Interviewer: The target is molybdopterin synthase catalytic subunit from a Phycisphaerae bacterium.

Target sequence: MTIEPVIDVGLERRPVMLLTRAHSAGAGAECSFLGITRPEEHPEHGELICLEYEAHEPMAQQELRSIAEFAAERWSLLSVRLHHALGRVPVGQASVVIQVHSRHRAESFEACRWLIDELKSRVPIWKQECWERSSSWKSGVPLQTTPDSTDCQT

Starting minibinder: QNFDVDIDSMDLEDLKHALRELIKEVKSGRSVSSRAMRQLRIAIRKLEEMMSEEELFELIREAMRES

Predicted complex (target, then binder):
């Protein structure tokens, strides 16, 4: 008898968080992953403020569901939650959350690791860095006129 | 950046090439400018008018793997 896994994928316009109450009947394991914006310093730009994420949203939704469904079948998962942030994710906050539930721990570890790797390689989500001191990137092309759109210090 | 010329005037093959290069640039994550992401949005919108959704998804998928 096959039990339908609970699949929860999405794009959110805010930093993401673990669901602390998520569980599935029969789960003996949960594995979770948070991709967190690390602090960084740059000699010319100062401290990293945030990462700003964009996506090709129709394809990103499809790819997120596809990898979640594949993982759920491959490892007989009870549930898969896979969410990614769009927009600004400040240093210290999470851009991606993965939560999987399985009967035994091996499946949870394996699926969680596979999911983050596939997300980064397949899902069309990209980012730009936002620093304290933006440098105008002028590789022979003038800085464009909308300062708020080129710098995260808005 | 080699793609600072008007993306609106590119033909299909030039747009495909621009898409691949723009995806490589935005995936590097080191840009402090929104230019590459803006141009990527424009290139994708134009390609949506010139090919099927299936073809576009495959093109993006390939570019994501190459970068």
């Amino acid at each position: 008898m096959t039990i339908e896994p609970v699949i929860d994928v999405g794009l959110e316009r805010r930093p993401v968080m673990l669901l602390t109450r998520a569980h599935s009947a029969g789960a003996g394991a949960e594995c979770s992953f948070l991709g967190i914006t690390r602090p960084e310093e740059h000699p010319e730009h100062g401290e990293l403020i945030c990462l700003e994420y964009e996506a090709h949203e129709p394809m990103a939704q499809q790819e997120l569901r596809s990898i979640a469904e594949f993982a759920a079948e491959r490892w007989s998962l009870l549930s898969v939650r896979l969410h990614h942030a769009l927009g600004r994710v400040p240093v210290g906050q999470a851009s991606v959350v993965i939560q999987v539930h399985s009967r035994h721990r091996a499946e949870s570890f394996e699926a969680c690791r596979w999911l983050i790797d596939e997300l980064k390689s397949r899902v069309p989500i990209w980012k730009q860095e936002c620093w304290e001191r933006s440098s105008s990137w002028k590789s022979g092309v003038p800085l464009q006129t909308t300062p708020d759109s080129t710098d995260c210090q808005t | 950046q080699n793609f600072d010329v008007d993306i609106d005037s590119m033909d299909l093959e030039d747009l495909k090439h621009a898409l691949r290069e723009l995806i490589k640039e935005v995936k590097s994550g080191r840009s402090v400018s929104s230019r590459a992401m803006r141009q990527l949005r424009i290139a994708i919108r134009k390609l949506e008018e010139m090919m099927s959704e299936e073809e576009l998804f495959e093109l993006i998928r390939e570019a994501m793997r190459e970068s």

Designer: All structures here are modelled, so every effect on binding is a prediction, not a measurement.

Interviewer: What does p.Val26Glu + p.Val32Asn + p.Arg61Val do to the binder?

Designer: It is predicted to bind far worse than the start, with no reliable placement on the target. Binder Val26 lay against target Trp126, and binder Arg61 paired with target Glu63. A charge beside that aromatic ring may be costly, but the changes can't be separated.

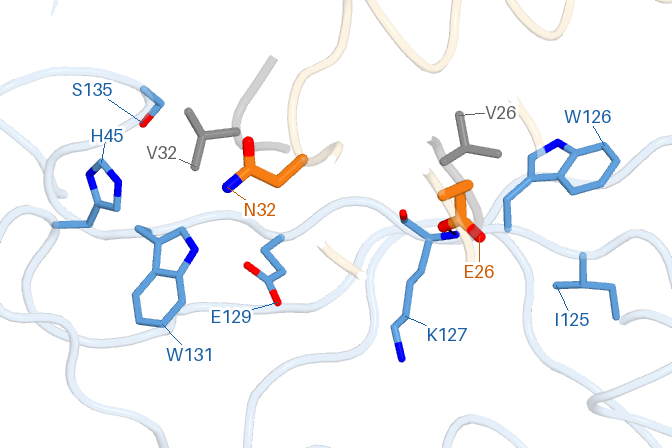
Binder p.Val32Asn and p.Val26Glu near target His45, Trp126 and Glu129, with old side chains gray, new ones orange and target residues blue. The close-ups each come from a single predicted structure, whose polar contacts are dashed; the discussion ignores those that don't recur across predictions.

Interviewer: And p.Glu25Asp + p.Arg30Leu + p.Arg61Gly?

Designer: Predicted binding is about the same, so the start stays. The binder loses Arg30's salt bridges to target Glu40 and Glu129, and Arg61's to Glu63, suggesting these are dispensable here. Position 25 makes no lasting contact either way.

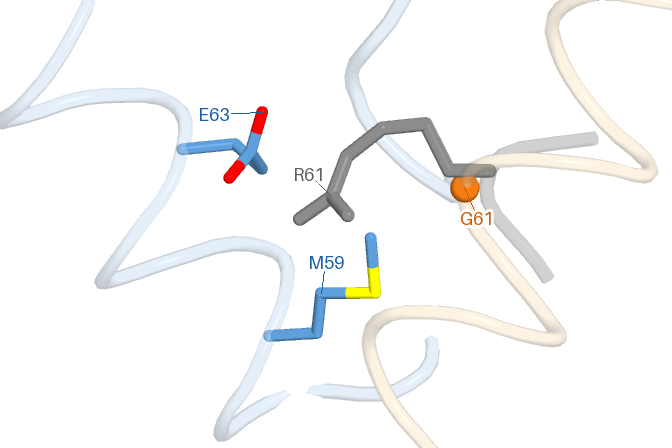
Binder p.Arg61Gly with target Met59 and Glu63.

Interviewer: How about p.Ala18Leu + p.Arg35Ser?

Designer: Again, predicted binding hardly moves, though the binder shifts. Its residue 18 is off the interface, and its Arg35 only grazed target Trp137, so there was probably little to lose.

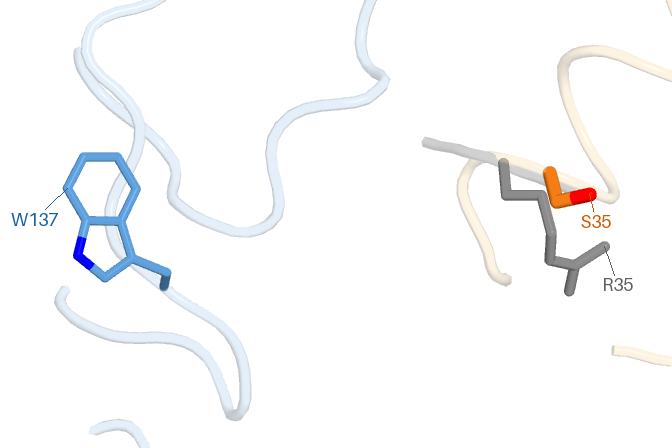
Binder p.Arg35Ser with target Trp137.

Interviewer: What comes of p.Gln1Asn + p.Arg30Asn + p.Leu40Glu?

Designer: This design is predicted to bind worse. Binder Asn30 lacks arginine's salt bridges. The binder's new Glu40 still touches target Trp126, but the pose shifts, and binder Met37 and Ile44 leave that ring. A carboxylate probably suits it poorly.

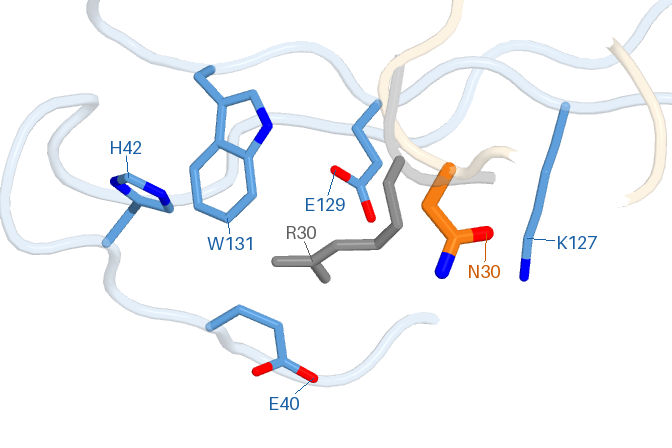
Binder p.Arg30Asn with target Glu40, His42 and Glu129.

Interviewer: What about p.Ile44Thr + p.Ile60Asp?

Designer: The prediction is far worse binding, with no dependable pose. Ile44, on the binder's third helix, covered target His56 and Trp126, while Ile60, on its fourth, met target Met59. Smaller, polar replacements plausibly break up that hydrophobic surface.

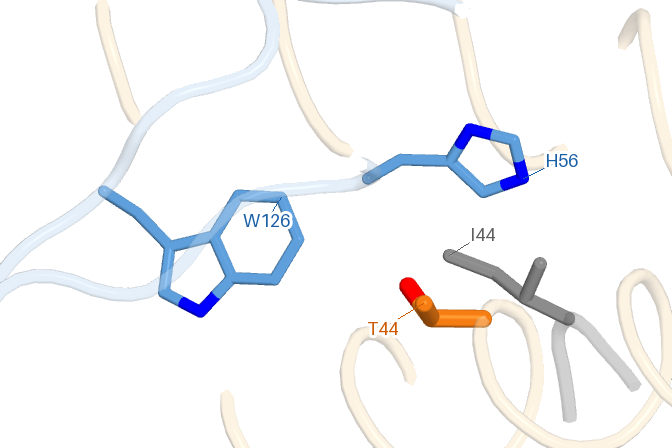
Binder p.Ile44Thr with target His56 and Trp126.

Interviewer: And p.Gly29Asn + p.Leu40Met?

Designer: No real difference is predicted, and the start remains the best design so far. Binder Met40 rests on target Trp126 as leucine did, so either nonpolar side chain seems acceptable. Gly29, in a binder loop, had only marginal contacts.

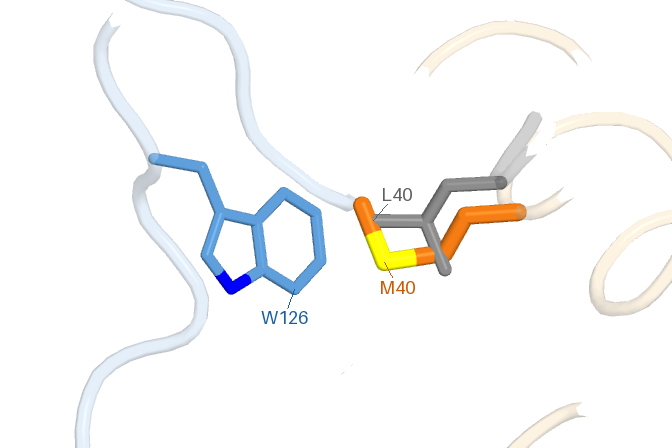
Binder p.Leu40Met with target Trp126.

Interviewer: How does p.Leu40Gly + p.Arg41Tyr fare?

Designer: It is predicted to bind far worse. Glycine leaves no side chain for target Trp126, tyrosine loses the salt bridge to target Glu54, and the binder moves. Glycine may also weaken the helix.

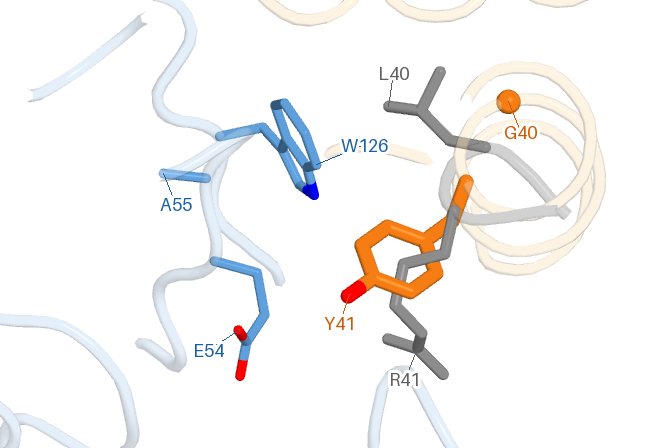
Binder p.Arg41Tyr and p.Leu40Gly with target Glu54 and Trp126.

Interviewer: What happens with p.Gln1His + p.Arg61Lys + p.Met64Tyr?

Designer: Worse binding is predicted. Binder Lys61 keeps target Met59 but loses Glu63. Binder Tyr64 touches target Arg122, Val123 and Pro124, and hydrogen-bonds to Trp126 where methionine packed. Since glycine was tolerated at 61, the rigid tyrosine may be the poor fit, though it isn't tested alone.

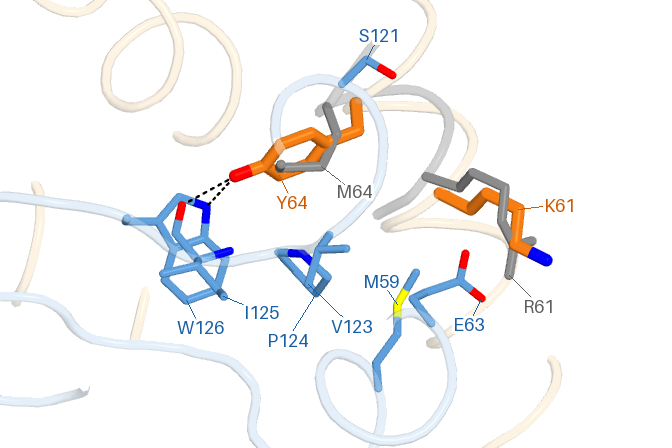
Binder p.Met64Tyr and p.Arg61Lys with target Met59, Glu63, Pro124 and Trp126.

Interviewer: And p.Glu48Ile + p.Ile60Leu?

Designer: That pair is also predicted to bind worse. Binder residue 48 only brushes target His56 either way. Binder Leu60 keeps target Met59 and reaches His56, while binder Ile44 loses it. That exchange doesn't clearly explain the decline.

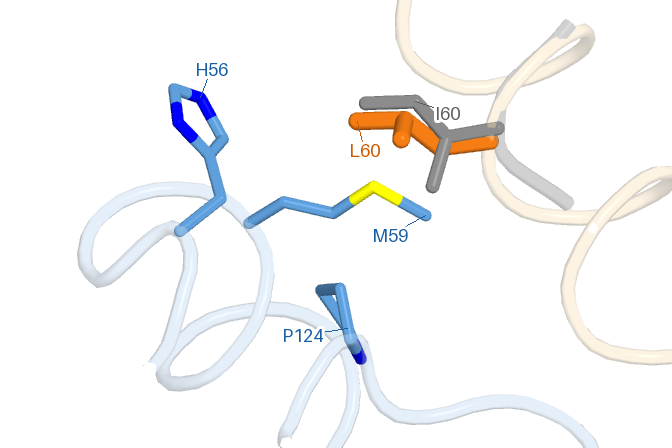
Binder p.Ile60Leu with target His56, Met59 and Pro124.

Interviewer: What does p.Val32Tyr + p.Phe57Tyr bring?

Designer: It is predicted to bind better and becomes the best design so far. Binder Tyr32 reaches from its loop to target His45, where valine had no steady partner. Binder Tyr57 keeps target Met59 and Gln62 and trades Pro58 for His56. Aromatic rings pack well against histidine, so either change could help.

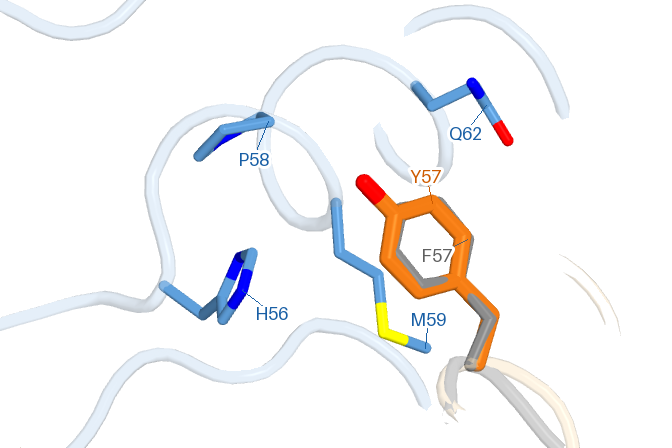
Binder p.Phe57Tyr with target His56, Pro58, Met59 and Gln62.

Interviewer: From there, p.Tyr32His + p.Met37Ser?

Designer: Predicted binding stays level, so neither is kept. Binder His32 loses target His45. Binder Met37 lay across the target's strand residues Glu54, Trp126 and Gln128. Serine instead hydrogen-bonds to Glu54 and Trp126, perhaps offsetting the lost packing.

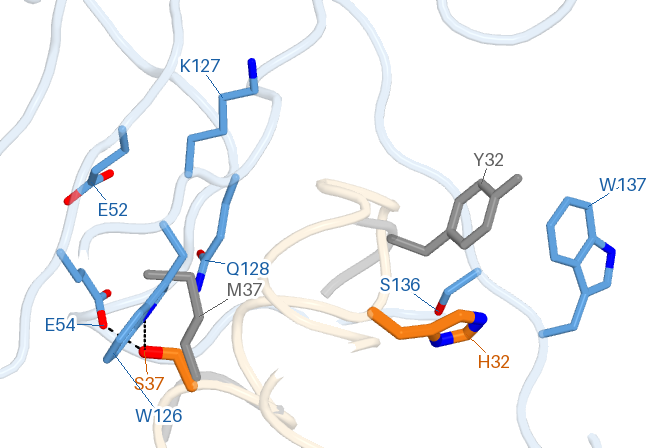
Binder p.Met37Ser and p.Tyr32His with target Glu54, Trp126 and Gln128.

Interviewer: And p.Asp11Pro + p.Lys27Arg + p.Met37Leu?

Designer: Better binding is predicted, and all three carry forward. Binder Arg27 keeps lysine's hydrogen bond to the backbone of target Lys120 and adds packing on Trp126, which suits arginine's flat, charged tip. Binder Leu37 retains methionine's partners, and Pro11 is off the interface. No single change can take the credit.

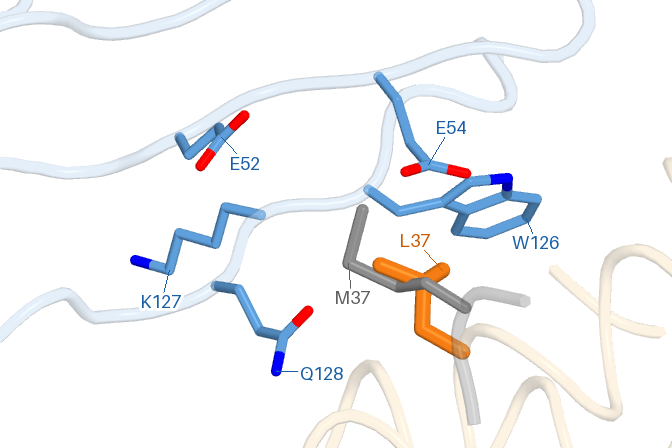
Binder p.Met37Leu with target Glu54, Trp126 and Gln128.

Interviewer: What about p.Leu15Ile + p.Glu21Asp + p.Ser31Phe?

Designer: It is predicted to bind about as well as the best design so far, which stays. Binder residues 15 and 21 make no steady contact. Binder Phe31 gains target His45 and Trp131, but binder Tyr32 loses His45, so the neighboring rings may compete.

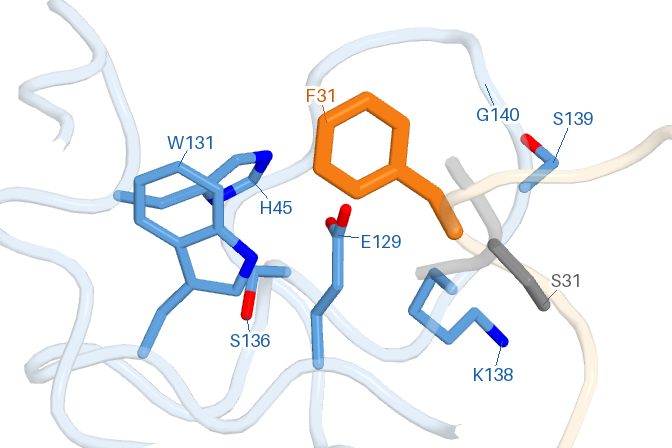
Binder p.Ser31Phe with target His45, Glu129 and Trp131.

Interviewer: How does p.Arg30Ile + p.Arg61Glu do?

Designer: Predicted binding is far worse, and the pose is different. The binder's salt bridges to target Glu129 and Glu63 both go. An earlier design tolerated losing both arginines, so repulsion between binder Glu61 and target Glu63 is a plausible cause.

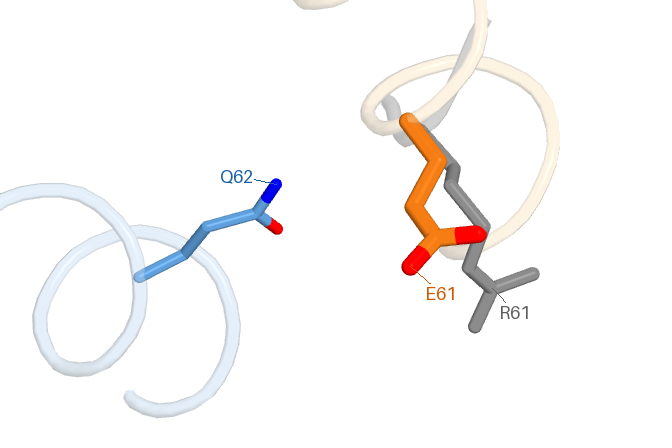
Binder p.Arg61Glu with target Gln62, the old binder laid onto the new pose.

Interviewer: And p.Arg30Tyr + p.Tyr32Ala?

Designer: The prediction is essentially unchanged, so neither stays. The binder gives up Arg30's bridge to target Glu129 and Tyr32's contacts with His42 and His45. New hydrogen bonds may compensate: the binder's Ala32 backbone and Ser34 bond to target Gln128, and its Ser31 to the backbone of Glu129.

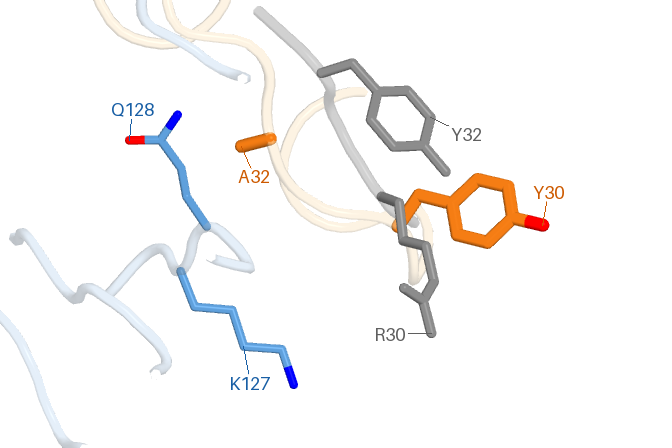
Binder p.Tyr32Ala and p.Arg30Tyr with target Lys127 and Gln128, the old binder laid onto the new pose.

Interviewer: What follows from p.Arg30Lys + p.Leu37Gln + p.Arg41Gln?

Designer: The design is predicted to bind worse. Binder Lys30 misses target Glu129, Gln37 keeps only target Trp126, and Gln41 cannot form a salt bridge to target Glu54. Other losses of Arg30 were tolerated, so the weakened hold around Glu54 seems the likelier cause.

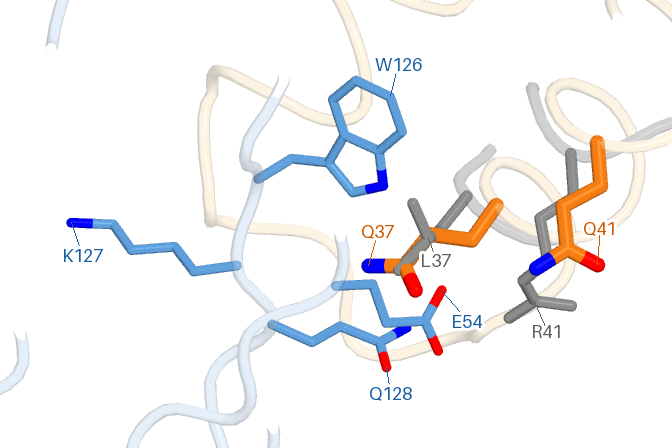
Binder p.Leu37Gln and p.Arg41Gln with target Glu54, Trp126 and Gln128.

Interviewer: And p.Ser31Phe + p.Tyr32Val?

Designer: This is predicted to bind better, and both changes stay. Binder Phe31, unlike serine, nestles among target His42, His45, Trp131 and Trp137, and its backbone hydrogen-bonds to Glu129. Restoring Val32 gives up tyrosine's histidine contacts, but its backbone and binder Ser34 bond to target Gln128. Phe31 brought no predicted gain beside Tyr32, so it seems to need a smaller neighbor.

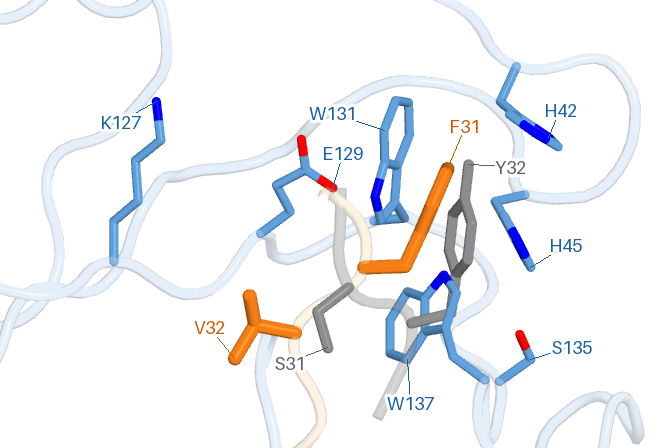
Binder p.Ser31Phe and p.Tyr32Val with target His42, His45, Glu129, Trp131 and Trp137.

Interviewer: Which design is best overall?

Designer: That last one, which is predicted to bind far better than the start. It carries p.Asp11Pro + p.Lys27Arg + p.Ser31Phe + p.Met37Leu + p.Phe57Tyr.

Final sequence: QNFDVDIDSMPLEDLKHALRELIKEVRSGRFVSSRALRQLRIAIRKLEEMMSEEELYELIREAMRES

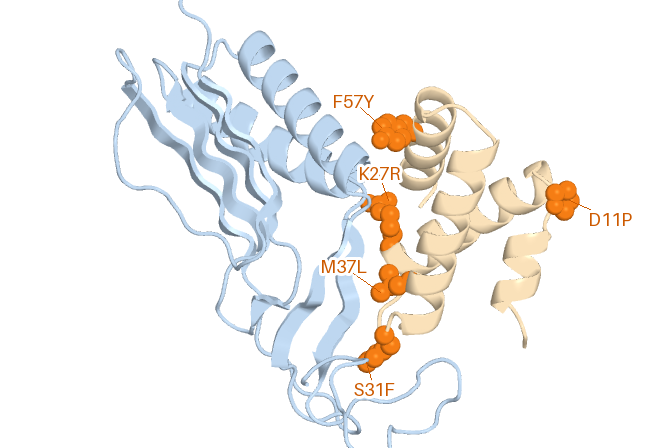
The final complex, with the target pale blue, the binder pale orange and side chains that differ from the start as orange spheres.

Interviewer: What does this target want from a binder?

Designer: The predictions favor surrounding target Trp126 with nonpolar side chains at binder 26, 37 and 40, plus arginine at 27, though serine is tolerated at 37. They favor binder Ile44, Tyr57, Ile60 and Met64 over the target's His56, Met59 and Pro124 region, and Arg41 opposite target Glu54. In the binder's loop, they favor phenylalanine at 31 for the target's histidines and tryptophans, beside a small residue at 32, with backbone bonds to target Gln128 and Glu129. Binder Arg30 and Arg61 appear replaceable in some settings. Although these lessons come from combined changes, the predictions argue against acidic residues at binder 26, 40, 60 and 61, glycine at 40, and giving up Arg41.